Designing a minibinder against a Streptomyces PIN domain protein

Let us start with a phenylalanine near the end of a helix, its ring exposed to an approaching binder. It belongs to our target, a PIN domain-containing protein from Streptomyces, which we meet with an 88-residue minibinder. Every structure here is a model, and every gain, loss or tie in binding is computed rather than measured.

The target sequence: MWRPFVGTTDRPDSVYLDTNCFVDWAQGTHCHREAESMLRAGRAGHVRLFTSTLTLAEARGTSASEHRLRIRTLLQEPYITLVDVTRRVGLLANDLTADRPKIKGADAVHLACACFAGAEVFMTRNFRDFSPGDTYKGVLLRTPFEFGGEGIFPESDIG

The starting binder: MKELVEKLRKKNGRADIPLENGGKLKLAILYMPADPYADEDDDDAKPYYVAFVFIRDKDGLLKDTIQIQESSDIDELVEALEKIIAEQ

Folding the sequences together gives this model.
Amino acid sequence: MWRPFVGTTDRPDSVYLDTNCFVDWAQGTHCHREAESMLRAGRAGHVRLFTSTLTLAEARGTSASEHRLRIRTLLQEPYITLVDVTRRVGLLANDLTADRPKIKGADAVHLACACFAGAEVFMTRNFRDFSPGDTYKGVLLRTPFEFGGEGIFPESDIG
Amino acid sequence: MKELVEKLRKKNGRADIPLENGGKLKLAILYMPADPYADEDDDDAKPYYVAFVFIRDKDGLLKDTIQIQESSDIDELVEALEKIIAEQ
């Protein structure tokens, strides 16, 4: 027997992290604590983590090149899946912007990638263009948050 | 199963399916309509579905993640999903 899924939880099955999540993690700024929490949960097997090859193109940081290297190295970890920006991703991003004009350009591509990953949550701090709590094709748009308050993930090198 | 998949594709929805082993299968459907501007022999000229399956064990750890891509045949998608459930 099946039942409808209620997608508002602090323990989602999967989370798509936009570029800022990785930049903040590397720099120790803004949502770095939430990003680190999610990365630890993903490494421990409690949540499937996604981002995209667009993140590889965008991840620059505002400081020395060592932050860029940290991010690129992290994105090679097996617990993070990178969604390719395919032709179908591009088509969906175009439709998305037509439906929601504030979500455009790279933002639309990130959300389209989250859709093609089947991500339950799209985690972003870009509240100017994304409406927290809104959904798109089954993907819940959320502000950065810590994974389910487990506290069972020891401090360790996540990448 | 088919009735569930039809509901989920209309809303790009998600559903939980409890497993006999105490775990859970979480199903998500992405529906992509045909591109009206694609050439007739382009793959994008037809709608397609993607099913995402996340399997958690009884302890809540992700055991498996499966992506099933079907271009147009919902019956084949349903058959694949039923096989995955039976294998748990």
């Amino acid at each position: 027997m099946w039942r409808p899924f209620v997608g508002t939880t602090d323990r989602p099955d999967s989370v798509y992290l936009d570029t800022n999540c990785f930049v903040d993690w590397a720099q120790g700024t803004h949502c770095h604590r939430e990003a680190e929490s999610m990365l630890r949960a993903g490494r421990a097997g409690h949540v499937r983590l996604f981002t995209s090859t667009l993140t590889l193109a965008e991840a620059r940081g505002t400081s020395a090149s060592e932050h860029r290297l940290r991010i690129r190295t992290l994105l090679q970890e097996p617990y993070i899946t990178l969604v390719d920006v395919t032709r179908r991703v591009g088509l969906l991003a175009n439709d998305l912007t037509a439906d929601r004009p504030k979500i455009k350009g790279a933002d639309a591509v990130h959300l389209a990638c989250a859709c093609f990953a089947g991500a339950e949550v799209f985690m972003t701090r870009n509240f100017r263009d994304f409406s927290p709590g809104d959904t798109y094709k089954g993907v819940l748009l959320r502000t950065p948050f810590e994974f389910g308050g487990e506290g069972i993930f020891p401090e360790s090198d996540i990448g | 199963m088919k009735e569930l998949v039809e509901k989920l594709r209309k809303k790009n929805g998600r559903a939980d399916i409890p497993l006999e082993n105490g775990g859970k299968l979480k199903l998500a459907i992405l529906y992509m309509p045909a591109d009206p501007y694609a050439d007739e022999d382009d793959d994008d000229a037809k709608p397609y579905y993607v099913a995402f399956v996340f399997i958690r064990d009884k302890d809540g750890l992700l055991k498996d993640t499966i992506q099933i891509q079907e271009s147009s045949d919902i019956d084949e998608l349903v058959e694949a999903l039923e096989k995955i459930i039976a294998e748990q």

That ring is the target's Phe116. To one side lies a helix bearing Arg87, Arg88 and Leu91; to the other lie Asp13, Arg48 and the N-terminal stretch from Trp2 to Phe5. All substitutions are in the binder, and each variant is compared with its parent, the best design so far.

1. L30F with F52L appears detrimental to predicted binding. In the parent, binder Leu30 on strand 2 rests against target Cys115, Phe116 and Lys137, while binder Phe52 on strand 3 covers target Phe116, Ala117 and Gly118. Both replacements reach only Gly118, and the pose shifts. Swapping the large and small side chains probably spoils the fit around the target's ring. We keep the parent.

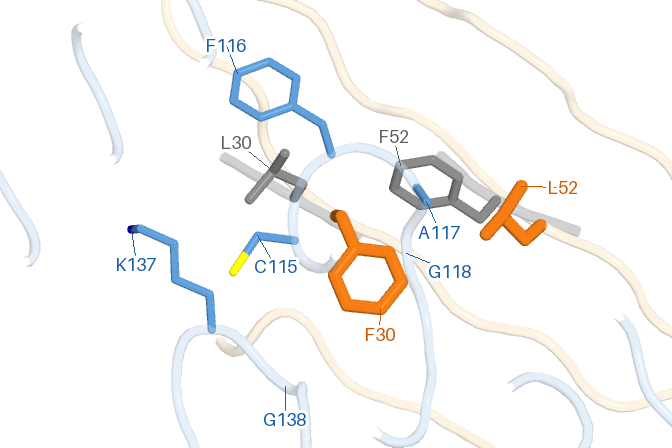
L30F and F52L near target Cys115, Phe116, Gly118 and Lys137, with old side chains gray, new ones orange and target residues blue. Throughout, dashed lines are the polar contacts of just the one model drawn; the description keeps to bonds found in a majority of the models.

2. For the L4Y and L30T variant, the computed verdict is an impaired binder. Binder Leu4, on the first helix, normally leans on target Trp2, and threonine offers less hydrophobic surface than leucine at position 30. The model cannot place this variant reliably, so we have no new contacts to interpret, and the parent stays.

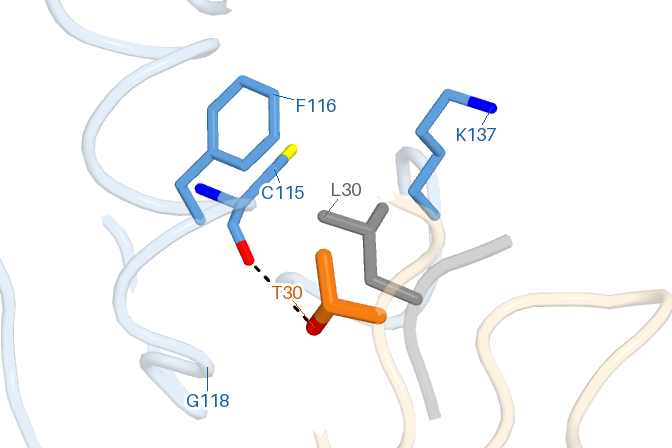
L30T beside target Cys115, Phe116 and Lys137.

3. Once K7F and L30Y are made, the predicted interaction is severely undermined. Binder Lys7 is another helical neighbor of target Trp2. Tyrosine may be too bulky for binder position 30, but again the binding mode is uncertain and either substitution could be responsible.

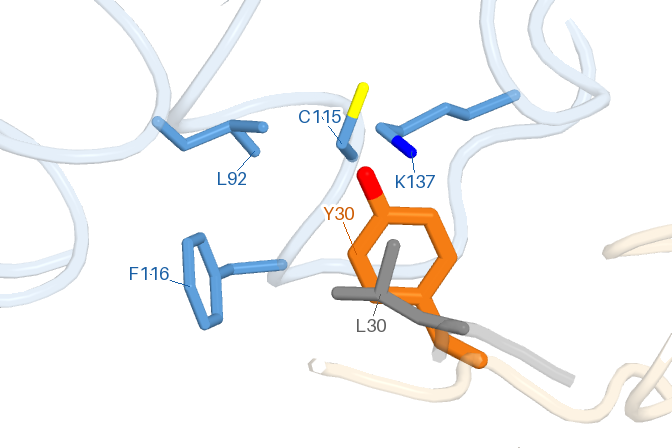
L30Y near target Leu92, Cys115, Phe116 and Lys137.

4. For D16S with D44L, the computed call is far better. Binder position 16, on strand 1, keeps its backbone hydrogen bond to target Arg3. In a binder loop, Asp44 gives up salt bridges to target Arg87 and Arg88, and leucine lies against both arginines and Leu91. Arginine has a long hydrocarbon stem, so this charged patch may welcome a hydrophobic partner. We cannot divide the credit, and the pair becomes the parent.

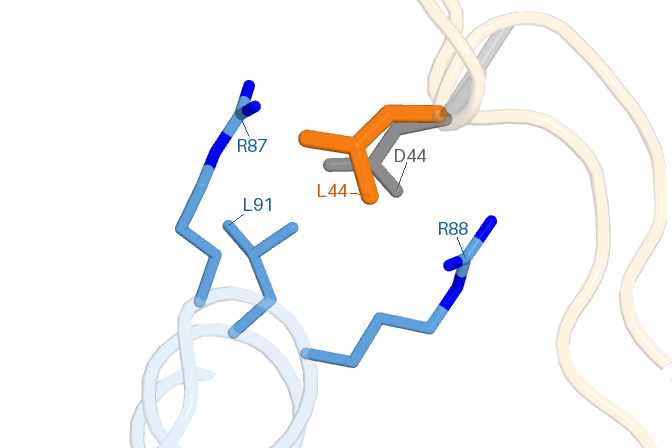
D44L beside target Arg87, Arg88 and Leu91.

5. L30I with L44V probably makes a much worse binder, by the prediction. Binder Val44 touches the same target residues as leucine did. At binder position 30, however, isoleucine leaves target Phe116 for Lys137, and binder Tyr48 also loses the ring. That uncovering is a plausible cause, though the shorter valine may contribute. Neither is kept.

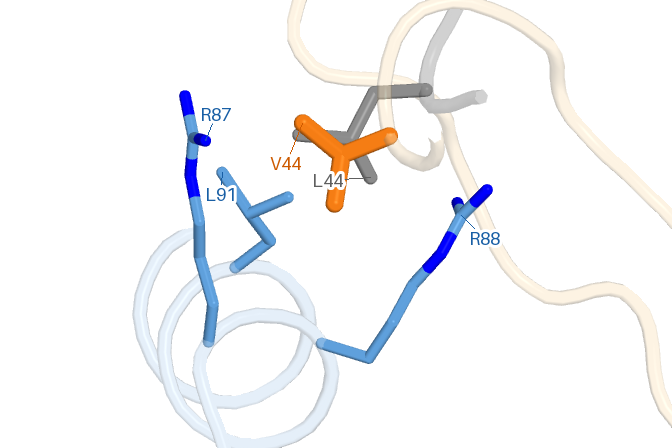
L44V beside target Arg87, Arg88 and Leu91.

6. L4I with R14S appears strongly detrimental in the model. Binder Ile4 still meets target Trp2. Binder Arg14, on strand 1, pairs its backbone with target Phe5, lies against Phe5 and Glu120, and hydrogen-bonds to the backbone of Gly118, Ala119 and Gly138. Serine is far too short to span that network and only grazes the target, which likely explains the loss.

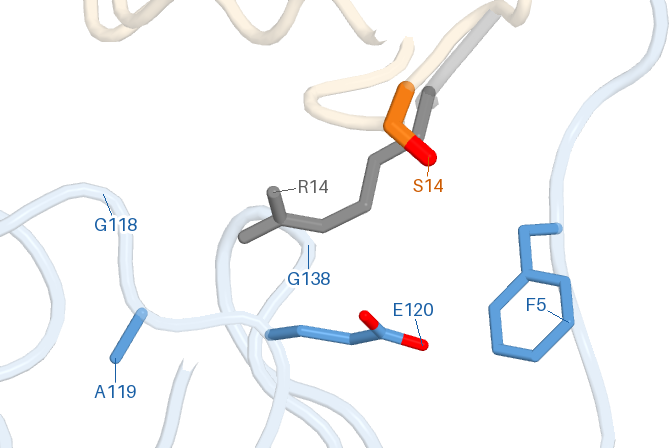
R14S near target Phe5, Gly118, Ala119, Glu120 and Gly138.

7. The L4Y and R56Y variant comes out as a badly impaired binder in the prediction. Binder Tyr4 keeps contact with target Trp2. On strand 3, binder Arg56 forms a salt bridge with target Asp13 and hydrogen bonds to the backbone of Pro12 and His46. Tyrosine hydrogen-bonds to Asp13 but gives up the rest. The missing charge may matter, although L4Y has now appeared in both this setback and an earlier one.

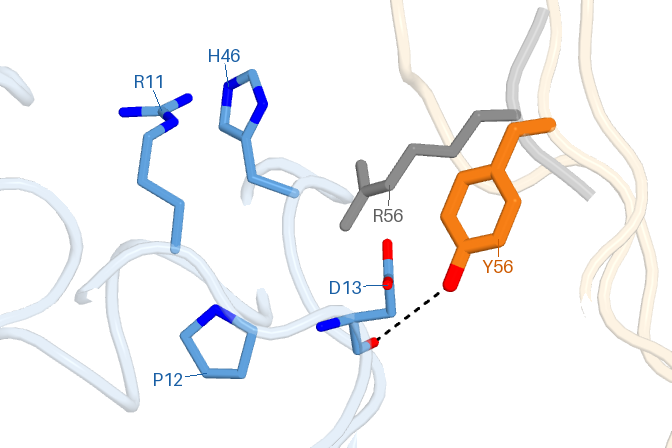
R56Y among target Arg11, Pro12, Asp13 and His46.

8. With F52N and T65V in place, the modelled interaction is strengthened. Binder Asn52 trades packing against target Phe116 for a hydrogen bond to its backbone, while staying against Ala117 and Gly118, and binder Val50 now meets the ring. On strand 4, binder Thr65 has no stable partner in this parent, whereas valine rests on target Arg48. An amide plausibly suits the exposed backbone at the helix end. Both substitutions go forward.

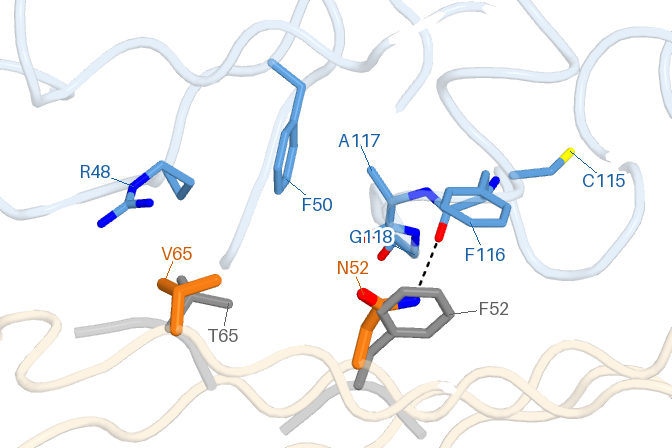
F52N and T65V with target Arg48, Phe116, Ala117 and Gly118.

9. On K46Y with V50Y, the prediction comes down as worse. Binder loop position 46 only brushes target Arg88, before and after. Binder Tyr50, on strand 3, still touches target Phe116, but binder Gln69 loses that ring and binder Met32 loses target Arg88. The larger side chain may crowd its neighbors. The parent stands.

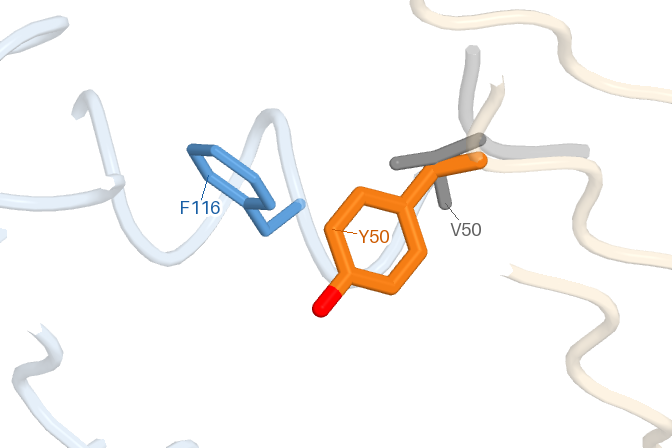
V50Y beside target Phe116.

10. N12R with V50S is probably a worse binder too, according to the model. In a binder loop, Arg12 exchanges packing on target Lys137 for a backbone hydrogen bond with Gly138. Binder Ser50 scarcely reaches target Phe116. Together with the tyrosine result, this suggests that position 50 suits a modest hydrophobic side chain, though neither substitution is tested alone.

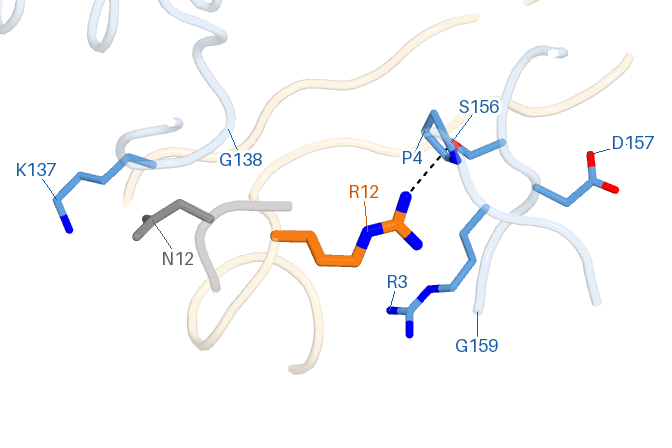
N12R near target Arg3, Pro4, Lys137 and Gly138.

11. M1W with L62S appears harmful to computed binding. Neither residue at the binder's first position holds a lasting contact. Binder Ser62, in a loop, keeps the backbone bond to target Gly45 and adds another hydrogen bond there, but loses leucine's packing on Val47. Binder Leu4 also leaves target Trp2, and binder Ser16 unpairs from target Arg3. Either region could account for the decline, and we keep the parent.

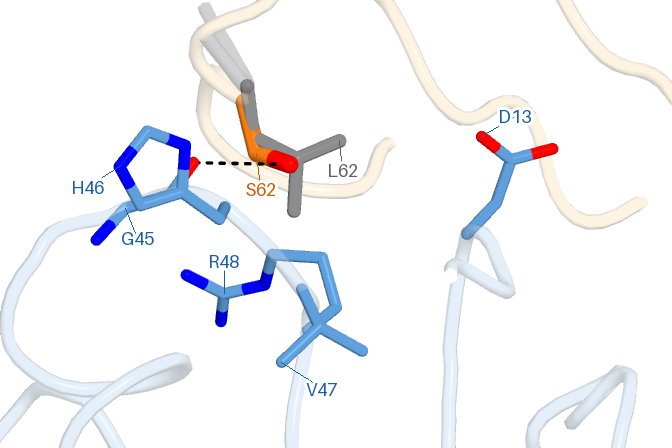
L62S beside target Gly45, Val47 and Arg48.

12. For L44M with V65A, the predicted verdict is an impaired binder. Binder Met44 meets target Arg87, Arg88 and Leu91, just as leucine does, while binder Ala65 hardly reaches target Arg48. Lost packing there is one possible cost; the greater flexibility of methionine is another.

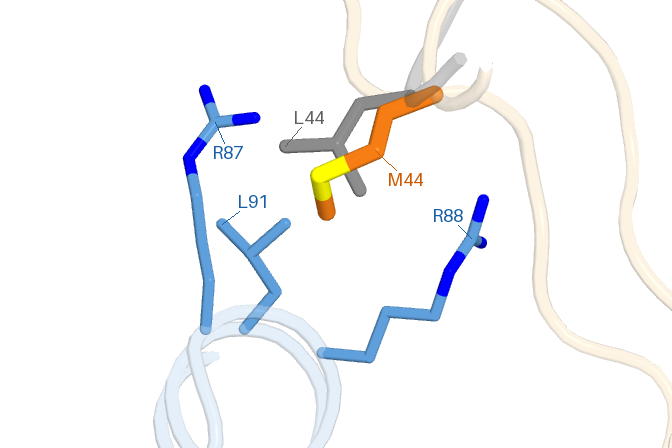
L44M beside target Arg87, Arg88 and Leu91.

13. Once L44I and R56K are made, the predicted interaction is about as strong as in the parent. Binder Ile44 holds target Arg87 and Leu91, though not Arg88. Binder Lys56 reproduces the salt bridge to target Asp13 and the hydrogen bond to the His46 backbone. A long, positive side chain seems sufficient here. With no gain, neither is adopted.

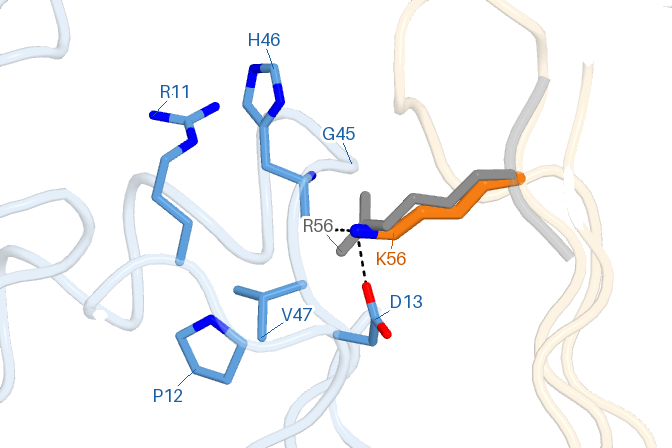
R56K near target Pro12, Asp13 and His46.

14. For K26S with Y48A, the model's call is better. On strand 2, binder Ser26 replaces lysine's salt bridge to target Asp13 with a hydrogen bond and stays against Phe5. On strand 3, binder Ala48 nearly abandons the tyrosine's contact with target Arg88. Meanwhile binder Leu25 and Leu27 reach target Trp2, and binder Ile17 reaches target Met1. Trimming these side chains may let the sheet settle more snugly. This is our new parent.

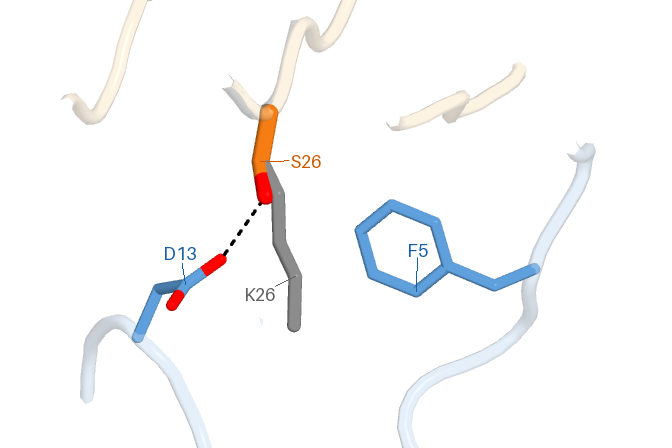
K26S beside target Phe5 and Asp13.

15. Y31E with V65T is probably a neutral change in predicted binding. Binder Tyr31, on strand 2, only skims target Lys137, and glutamate finds no consistent partner. Binder Thr65 packs against target Arg48 much as valine does, so a branched shape may matter more than polarity. This hints that F52N drove the gain in variant 8, without proving it. The parent stays.

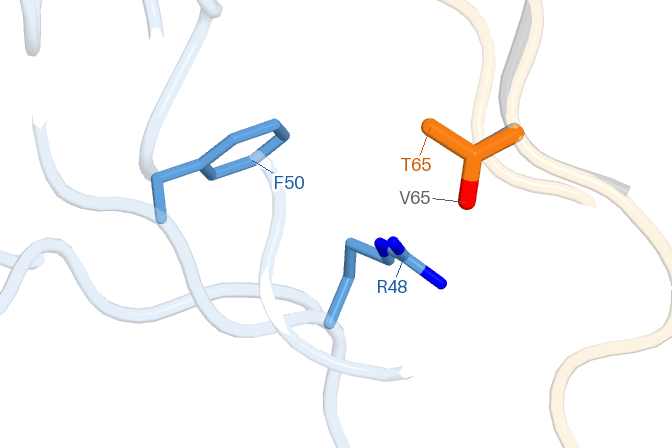
V65T beside target Arg48 and Phe50.

16. L44M with Q67E appears detrimental to modelled binding. Methionine again preserves the contacts of binder position 44. Binder Gln67, on strand 4, lies against target Phe116 and hydrogen-bonds to its backbone, while glutamate makes only glancing contact. A carboxylate cannot donate a hydrogen bond to a backbone carbonyl, which may be the trouble, although both methionine variants have fared poorly. Neither substitution is kept.

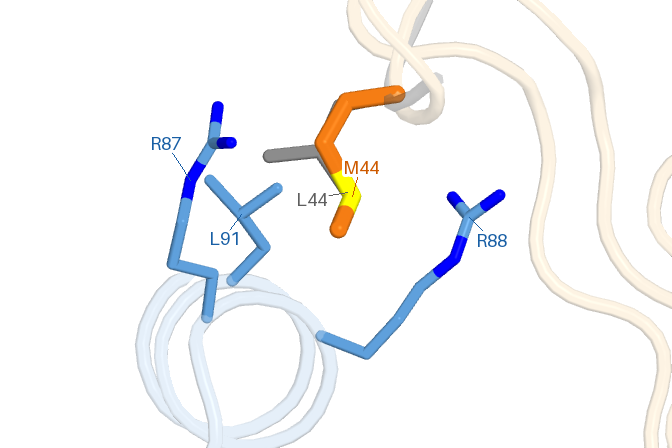
L44M with target Arg87, Arg88 and Leu91.

17. The S16D and L44D variant, which restores both original aspartates, is predicted to be an impaired binder. Binder Asp16 keeps its backbone bond to target Arg3, but loses packing on Phe5 and sits near the like charge of Asp13. Binder Asp44 regains a salt bridge to target Arg88 while letting go of Arg87 and Leu91. Repulsion and lost packing could both contribute, so we retain serine and leucine.

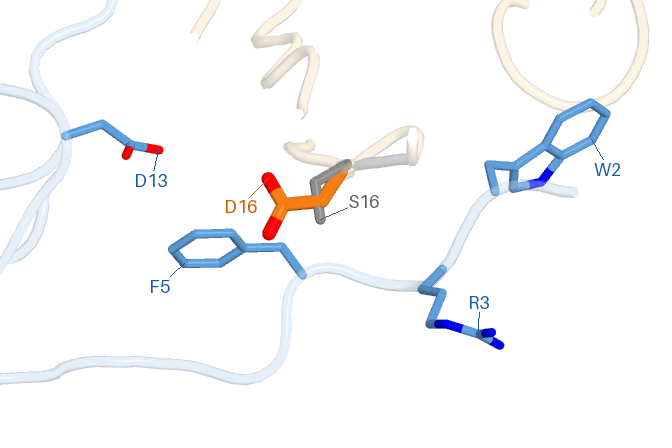
S16D near target Trp2, Arg3, Phe5 and Asp13.

The best design overall is variant 14, carrying D16S, K26S, D44L, Y48A, F52N and T65V. Its interface is modelled with confidence, and it is predicted to bind far better than the starting design.

Its sequence: MKELVEKLRKKNGRASIPLENGGKLSLAILYMPADPYADEDDDLAKPAYVANVFIRDKDGLLKDVIQIQESSDIDELVEALEKIIAEQ

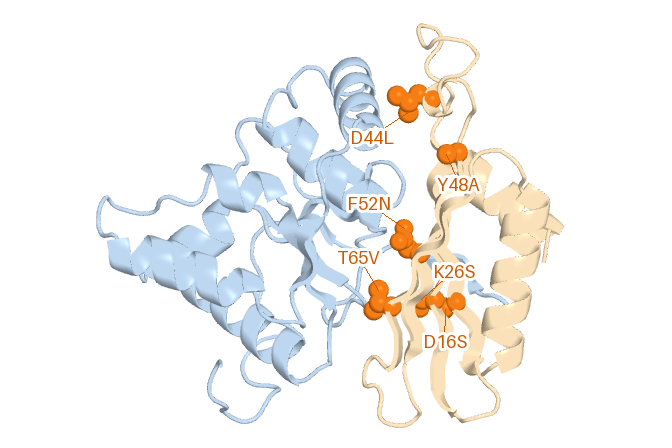
The final complex, with the target pale blue, the binder pale orange and the side chains that differ from the start as orange spheres.

So what does this target want? Since substitutions came in pairs, these preferences remain inferences. Around target Phe116, the predictions favor moderate hydrophobic side chains, the binder's Leu30, Met32 and Val50, together with amides at 52 and 67 that hydrogen-bond to the target backbone. Along the target's N-terminal strand, they favor backbone pairing, with binder Arg14 reaching across to the loops and hydrophobic residues gathered around target Trp2.

Near target Asp13, they favor arginine or lysine at binder position 56 and serines at 16 and 26. Against the target's arginine stems, they favor leucine or isoleucine at binder position 44 and valine or threonine at 65, with Leu62 retained nearby and a small residue at 48.

The predictions argue against replacing binder Leu30, shortening Arg14, removing the positive charge at 56, making position 50 much larger or small and polar, and placing acids at 16, 44 or 67.